Editing a nanobody against an FCD domain-containing protein

A site that mixes exposed hydrocarbon with charged and polar groups poses a double problem: a binder has to cover the greasy patches without stranding a charge or an unpaired hydrogen bond donor. Here that site belongs to an FCD domain-containing protein from Stappiaceae, possibly a single domain of it, and the binder is a 120-residue nanobody. All structures and binding outcomes below are computed, and none has been measured.

Target sequence: MAGHVLAGLSDEERHALYLRLIQRLLPGLHGELEHRPLNGELLIRHQVLLQRAHDAERRRGIAGHWTFDANRLIGLAQAVEIAGKLASRL

Starting nanobody: QVQLQESGGGLVQAGGSLRLSCAASGRTFIITVTAWFRQTPGKEREFVAAISRSKDLILYADSVKGRLTISRGNAKNTVSLQMNVLKPDDTAVYYCAAGPNEYGNGYDYWGQGTQVTVSS

Backbone model:
């Protein structure tokens, strides 16, 4: 169900949630969207970068790294999903 | 506030087993993830295993995979770490840590630690 938490949200609610997530997780991506209309190409690029960050965080955990943050890993996975959903609706 | 208390540590011979528990009290509804870390003197702390409240995430460090199992305990607000086929290298202070449902850096709550000593 974690991957389906978004099923009941409107597109506007998904967009707002996405902005909140990336502000905490990857603030540089948040800045790109503050002053621009939604752009499918940009959101697909975000999805790639978020997936990279997710995979890097997961690798830190597998390696036993003391900085591993399971909450961050969950948030990155959700952000990847939302970015894809938002891009597909454009 | 959340308080975490570890239990179940002790001395065991190599090849033996121990079961650690992390009991949470206080505002436990805010916890989304619980993790175990361990540290030996002179070494950096290392991540061992994590489990989310919904169990959507269960992750192990490679150094313990197949030997240690993290799970929800029978009691509510308890997370257990079953430790099998213990090796001297598993000797460490084991800490549980928990984070709220806010996505971000680190863990806000930590237990005091429980010593696990594995003799040859």
């Amino acid at each position: 169900m974690a991957g389906h938490v978004l099923a009941g949200l409107s597109d506007e609610e998904r967009h707002a949630l996405y902005l909140r997530l990336i502000q905490r997780l990857l603030p540089g991506l948040h800045g790109e969207l503050e002053h621009r209309p939604l752009n499918g190409e940009l959101l697909i690029r975000h999805q790639v970068l978020l997936q990279r960050a997710h995979d890097a965080e997961r690798r830190r955990g597998i390696a036993g790294h003391w900085t591993f943050d399971a909450n961050r890993l969950i948030g990155l996975a959700q952000a990847v999903e939302i970015a894809g959903k938002l891009a597909s609706r454009l | 506030q959340v308080q975490l208390q570890e239990s179940g540590g002790g001395l065991v011979q190599a090849g033996g087993s121990l079961r650690l528990s992390c009991a949470a009290s206080g505002r436990t509804f805010i916890i989304t993830v619980t993790a175990w870390f361990r540290q030996t003197p002179g070494k950096e702390r290392e991540f061992v295993a994590a489990i989310s409240r919904s169990k959507d995430l269960i992750l192990y460090a490679d150094s313990v995979k197949g030997r240690l199992t993290i799970s929800r305990g029978n009691a509510k607000n308890t997370v257990s770490l079953q430790m099998n086929v213990l090796k001297p290298d598993d000797t460490a202070v084991y800490y549980c840590a928990a984070g709220p449902n806010e996505y971000g850096n680190g863990y806000d709550y930590w237990g005091q630690g429980t010593q696990v000593t594995v003799s040859s």

Numbering runs sequentially along each chain and follows no antibody scheme. Edits always refer to the binder. At the start, its framework meets the target's loop from Gly64 to Phe68, CDR2 lies against the neighbouring helices, and CDR1 and CDR3 converge on the target's Asn71.

The first variant is L57R/Y103A. In CDR2, Leu57 rests on the target's Ala70, Leu73 and Ile74, while Tyr103 in CDR3 covers Leu21, Ile74 and Gly75 and hydrogen bonds to Gln78. Compared with the starting design, the variant shows a large loss of predicted affinity and is dropped. No reliable bound structure emerges. A charge on a nonpolar patch is a plausible cause, though the two edits cannot be separated.

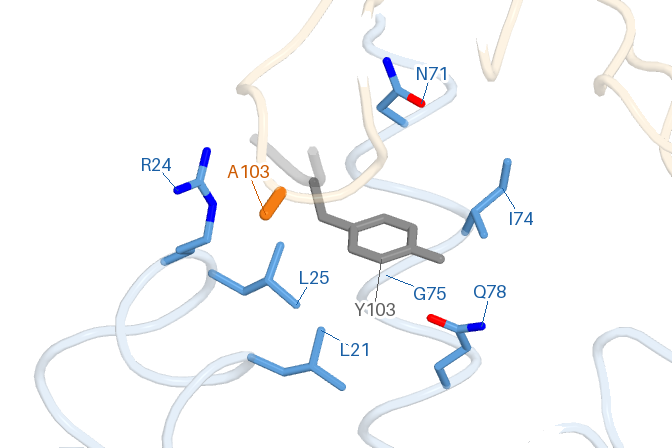
Y103A laid onto the earlier pose near target Leu21, Ile74 and Gln78, with the old side chain gray, the new one orange and target residues blue. The close-ups each come from a single predicted structure, whose polar contacts are dashed; the discussion ignores those that don't recur across predictions.

V33A/Y103G removes the same tyrosine and shortens Val33 of CDR1, which touches the target's Ala70 and Asn71. The predicted consequence is strengthened binding, and this becomes the best design so far. The backbone of Ala33 hydrogen bonds to Asn71, Gly103 only grazes Arg24, Leu25 and Arg72, and framework Glu44 stops packing against the target's Trp66. Smaller residues may let the loops settle differently, but neither edit can take the credit alone.

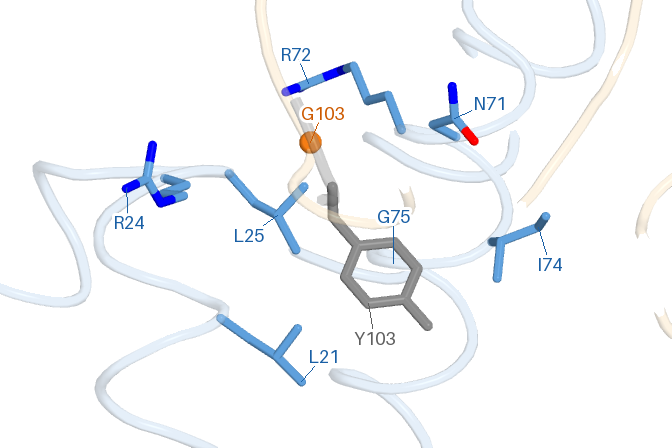
Y103G beside target Leu21, Arg24, Leu25 and Arg72.

L57M/N105G changes Leu57, on its nonpolar patch, and Asn105 of CDR3, which has no lasting contact with the target. The variant is predicted to be affinity-enhancing, and both edits are carried forward. Met57 keeps the leucine's partners, the backbone of Gly105 hydrogen bonds to the target's Asp69, and Glu44 lies against Trp66 again. Glycine's freedom may help the loop reach Asp69, and flexible methionine may fit the patch well.

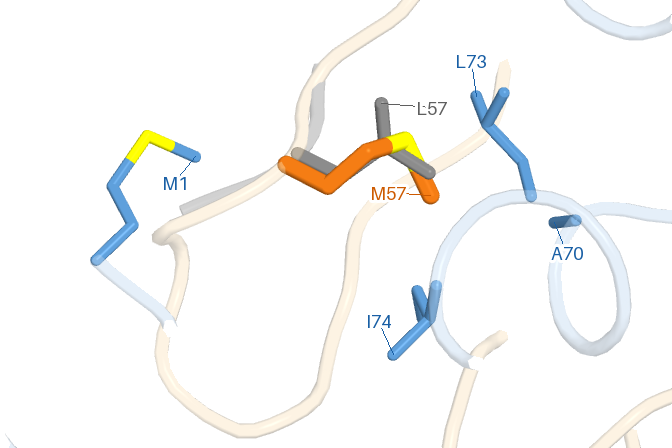
L57M beside target Ala70, Leu73 and Ile74.

S52K/M57I alters two CDR2 residues: Ser52 touches the target's Ile74, and Met57 covers Ala70, Leu73 and Ile74. The model suggests that the pair severely impairs recognition, so it is discarded. The complex has no dependable pose. Lysine brings length and charge against a hydrophobic residue, and isoleucine branches close to the backbone; either could spoil the fit.

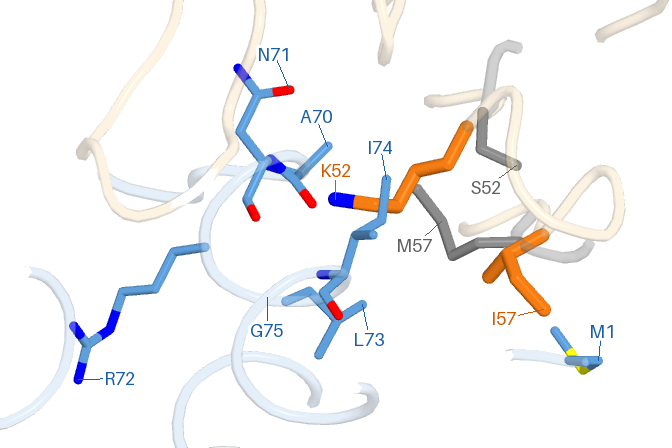
M57I and S52K laid onto the earlier pose near target Ala70, Leu73 and Ile74.

L59I/G104H edits Leu59 of CDR2, which sits against the target's Arg58, Gly61 and Phe68, and Gly104 of CDR3, which brushes Asp69, Asn71 and Arg72. Relative to the best design so far, predicted affinity falls, and the edits are left behind. Ile59 no longer reaches Gly61, His104 leans on Arg24, and the binder's Asp56 leaves the target's Met1. A poorer shape at 59 or crowding at 104 could be responsible.

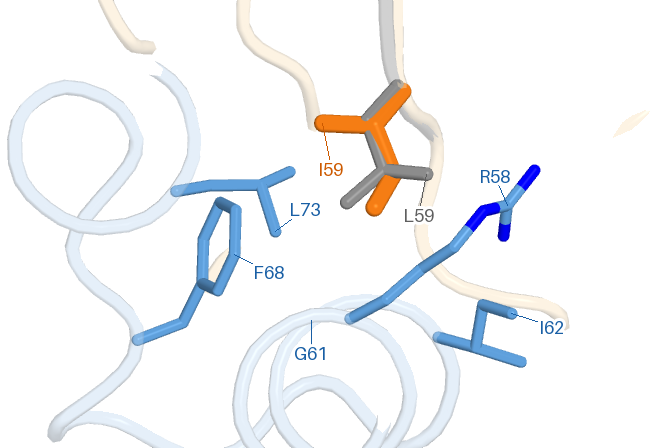
L59I beside target Arg58, Gly61 and Phe68.

E102S replaces a CDR3 glutamate that forms a salt bridge with the target's Arg20 and a backbone hydrogen bond to Arg24. The computed result is preserved binding, and without a gain the edit is not kept. Ser102 only skims Arg24 and Asn71, while the binder's Tyr107 picks up contact with Ala70. The salt bridge seems to contribute little, as is common when water competes for both charges.

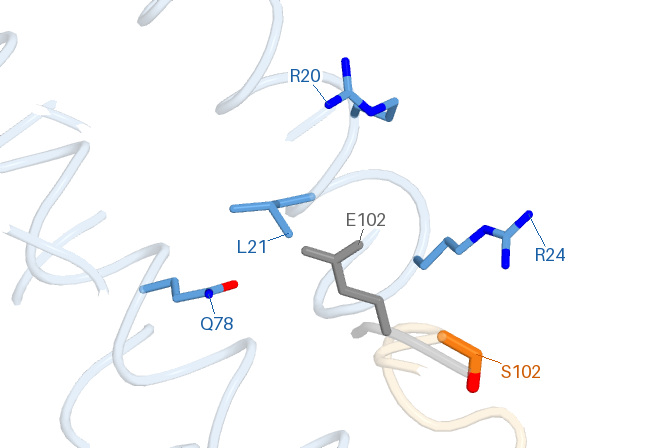
E102S beside target Arg20 and Arg24.

L59R changes only the leucine lying against the target's Arg58, Gly61 and Phe68. This variant is predicted to be strongly affinity-lowering and is rejected. No trustworthy binding arrangement is found. The likely problem is a positive charge placed next to Arg58, in a spot that otherwise offers nonpolar contact.

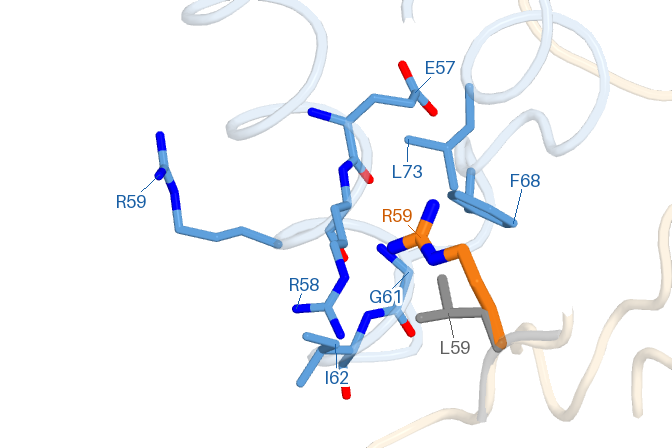
L59R laid onto the earlier pose near target Arg58, Gly61 and Phe68.

T32P replaces Thr32 of CDR1, which at this stage lightly touches the target's Asn71 and Ile74. According to the model, it probably impairs recognition, and threonine stays. Pro32 presses on Ile74 and a few contacts appear elsewhere, but Met57 loses Ala70 and Gly105 loses its bond to Asp69. Proline restricts the backbone and cannot donate a hydrogen bond, which may unsettle the surrounding loops.

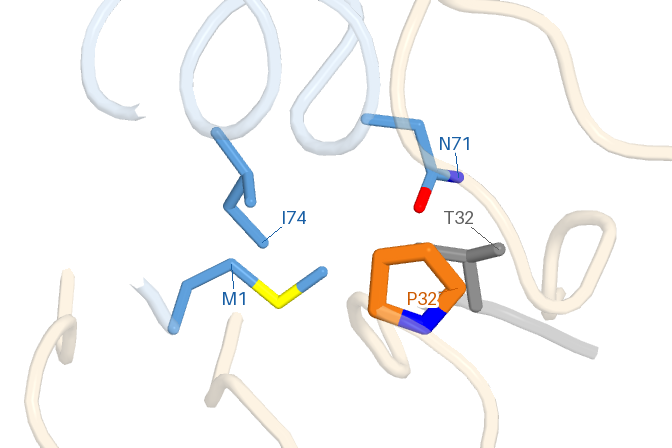
T32P beside target Asn71 and Ile74.

T32S/D56H changes the same threonine along with Asp56 of CDR2, which rests on the target's Met1. Against the best design so far, predicted affinity is essentially unchanged, so neither edit is adopted. Ser32 hydrogen bonds to Asn71, and His56 to the backbone of Met1. These bonds may simply replace ones made with water.

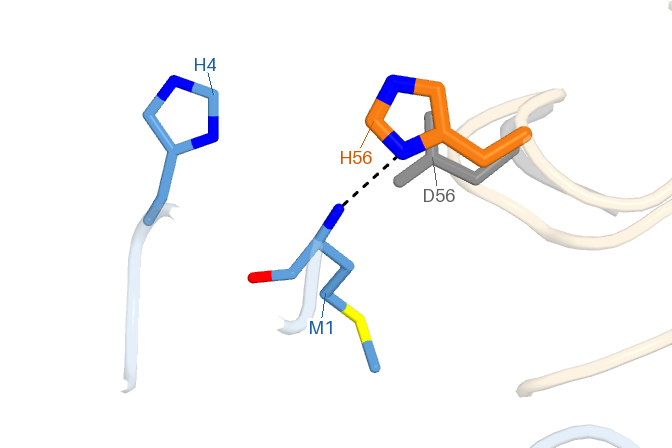
D56H beside target Met1 and His4.

T32H/G103Y enlarges two lightly engaged residues: Thr32, near the target's Asn71 and Ile74, and Gly103, near Arg24, Leu25, Asn71, Arg72 and Gly75. Modelled binding holds steady, and the best design so far stands. His32 contacts Ile74, and the restored Tyr103 contacts Leu21 without its original bond to Gln78. This cautions against crediting the earlier gain to removal of the tyrosine alone.

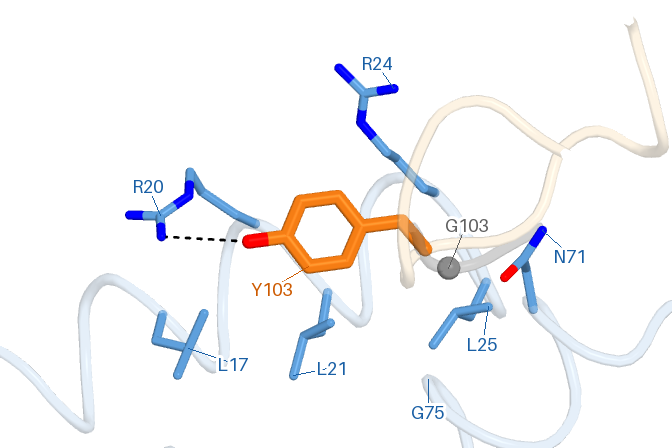
G103Y beside target Leu21, Arg24 and Leu25.

T32Y/M57F puts aromatic rings in place of Thr32, still close to the target's Asn71 and Ile74, and Met57, on Ala70, Leu73 and Ile74. The variant is predicted to be affinity-preserving and is not carried forward. Tyr32 lies against Asn71 and Ile74 and hydrogen bonds to Gln78, while Phe57 keeps Leu73 and Ile74 but gives up Ala70. Both positions appear to have room for a ring, although a gain at one could mask a loss at the other.

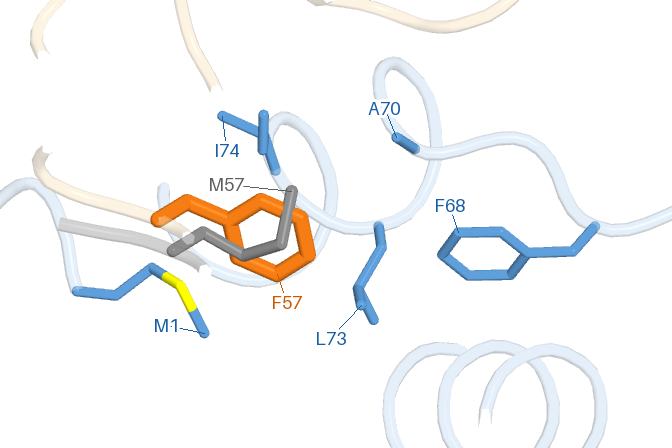
M57F beside target Ala70, Leu73 and Ile74.

L59F/Y107M changes Leu59, against the target's Arg58, Gly61 and Phe68, and Tyr107 of CDR3, which lies on Asp69 and hydrogen bonds to the backbone of Ala70. The model indicates that the pair probably impairs recognition, and it is set aside. Phe59 adds contacts with Ile62 and Leu73, but Met107 hardly reaches the target. The binder's Phe37, Met57 and Gly105 lose Trp66, Ala70 and Asp69, respectively. The missing tyrosine hydroxyl or a wedging effect of the new ring could explain the decline.

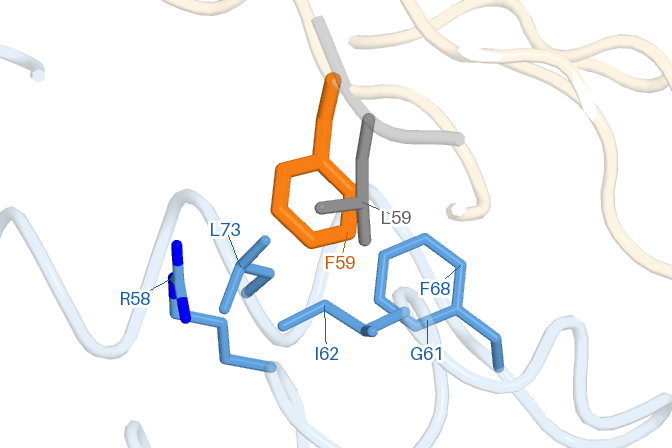
L59F beside target Arg58, Ile62, Phe68 and Leu73.

G103V adds a branched side chain where glycine skirts the target's Arg24, Leu25 and the helix around Asn71. Compared with the best design so far, it shows no real change in predicted affinity, and glycine is retained. Val103 meets Leu21 and Arg24, and the backbone of Gly106 bonds to Asn71, while Asp56 loses Met1. Position 103 seems tolerant, with little reward for extra packing.

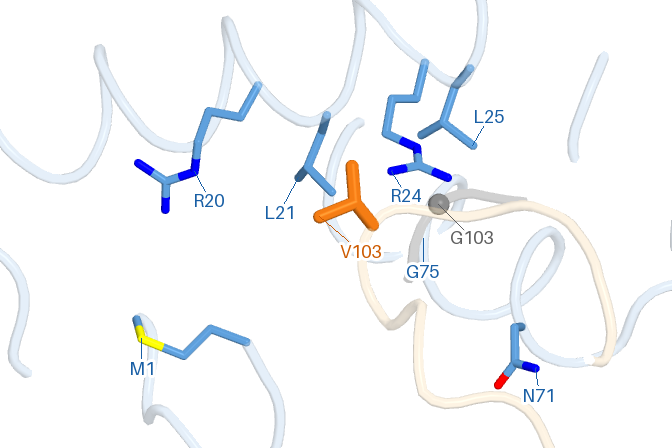
G103V beside target Leu21 and Arg24.

P100V replaces a CDR3 proline that by now makes no persistent target contact. The predicted effect is strengthened binding, making this the best design so far. Val100 itself only brushes the target's Asn71. Elsewhere, the binder's Asn101 settles on Arg24 and Tyr107 bonds to the backbone of Phe68, while the hydrogen bonds from Ala33 to Asn71 and from Glu44 to Trp66 disappear. The benefit is probably indirect: without proline's ring, CDR3 may take a more suitable shape.

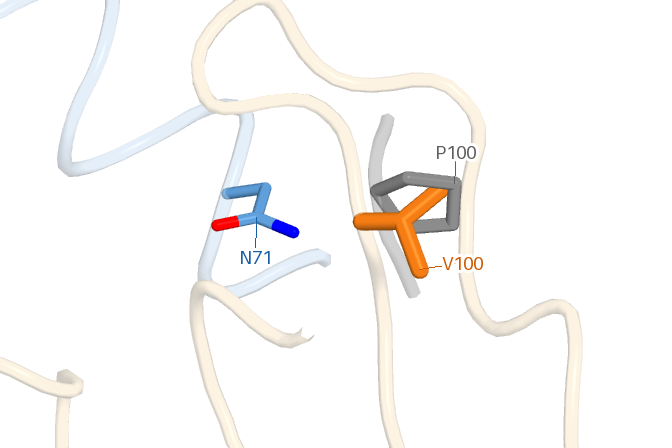
P100V beside target Asn71.

G104T gives a side chain to Gly104, which lightly touches the target's Arg24, Asp69, Asn71 and Arg72. The variant is predicted to be affinity-lowering and is not kept. Thr104 merely grazes Arg24 and Leu25, while Asn101 loses Arg24 and Gly105 loses its bond to Asp69. Together with the histidine variant, this suggests that the loop needs glycine's small size or flexibility here.

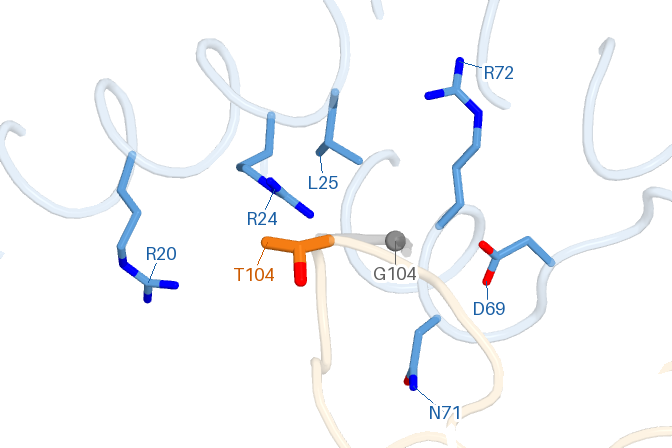
G104T beside target Arg24, Leu25 and Asp69.

T32A trims Thr32, which in the current design hydrogen bonds to the target's Asn71. Per the model, it probably impairs recognition, so threonine remains. Ala32 makes only faint contact with Asn71 and Ile74, and the bond is gone. Serine, histidine and tyrosine, tolerated in paired edits, all have side chains that can form hydrogen bonds, whereas alanine and proline do not. That ability may be what matters.

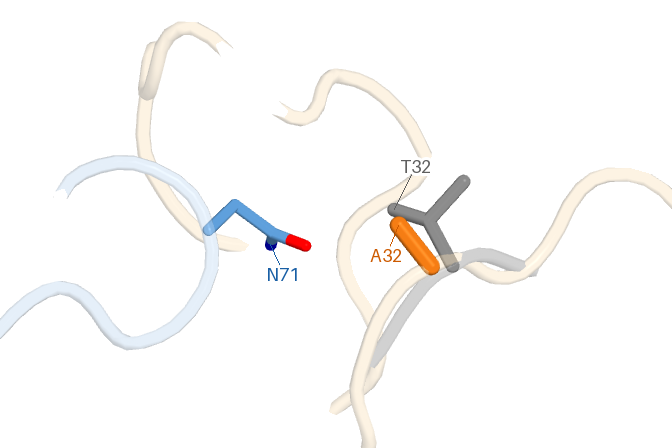
T32A beside target Asn71.

The best design overall is the one reached with P100V. It carries V33A/L57M/P100V/Y103G/N105G and is predicted to bind far better than the starting nanobody, with a confidently modelled interface.

Final nanobody: QVQLQESGGGLVQAGGSLRLSCAASGRTFIITATAWFRQTPGKEREFVAAISRSKDMILYADSVKGRLTISRGNAKNTVSLQMNVLKPDDTAVYYCAAGVNEGGGGYDYWGQGTQVTVSS

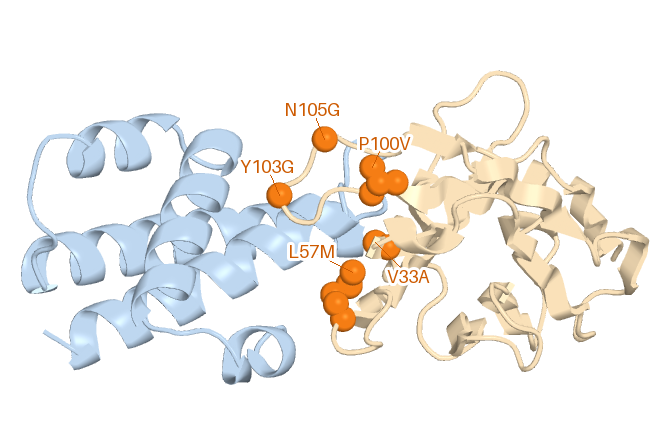
The final complex, with the target pale blue, the binder pale orange and side chains that differ from the start as orange spheres.

The predictions favor a binder that covers the target's nonpolar patches with uncharged side chains: methionine at 57 over Ala70, Leu73 and Ile74, a small serine at 52, and leucine at 59 against Arg58, Gly61 and Phe68. Framework Phe37, Glu44, Phe47 and Asp62 hold the target's stretch from Ile62 to Phe68 and the adjoining Gly61, though none was edited.

Around the target's Asp69 and Asn71, they favor a hydrogen-bonding side chain at 32, tyrosine at 107, and a pliable CDR3, with valine at 100 and glycines at 104 to 106, whose backbone supplies much of the bonding. Positions 102 and 103 look forgiving. The predictions argue against positive charge at 59, and less certainly at 52 and 57, against proline at 32 or 100, alanine at 32 and added bulk at 104. Extra contacts at one position are no sure route to higher predicted affinity.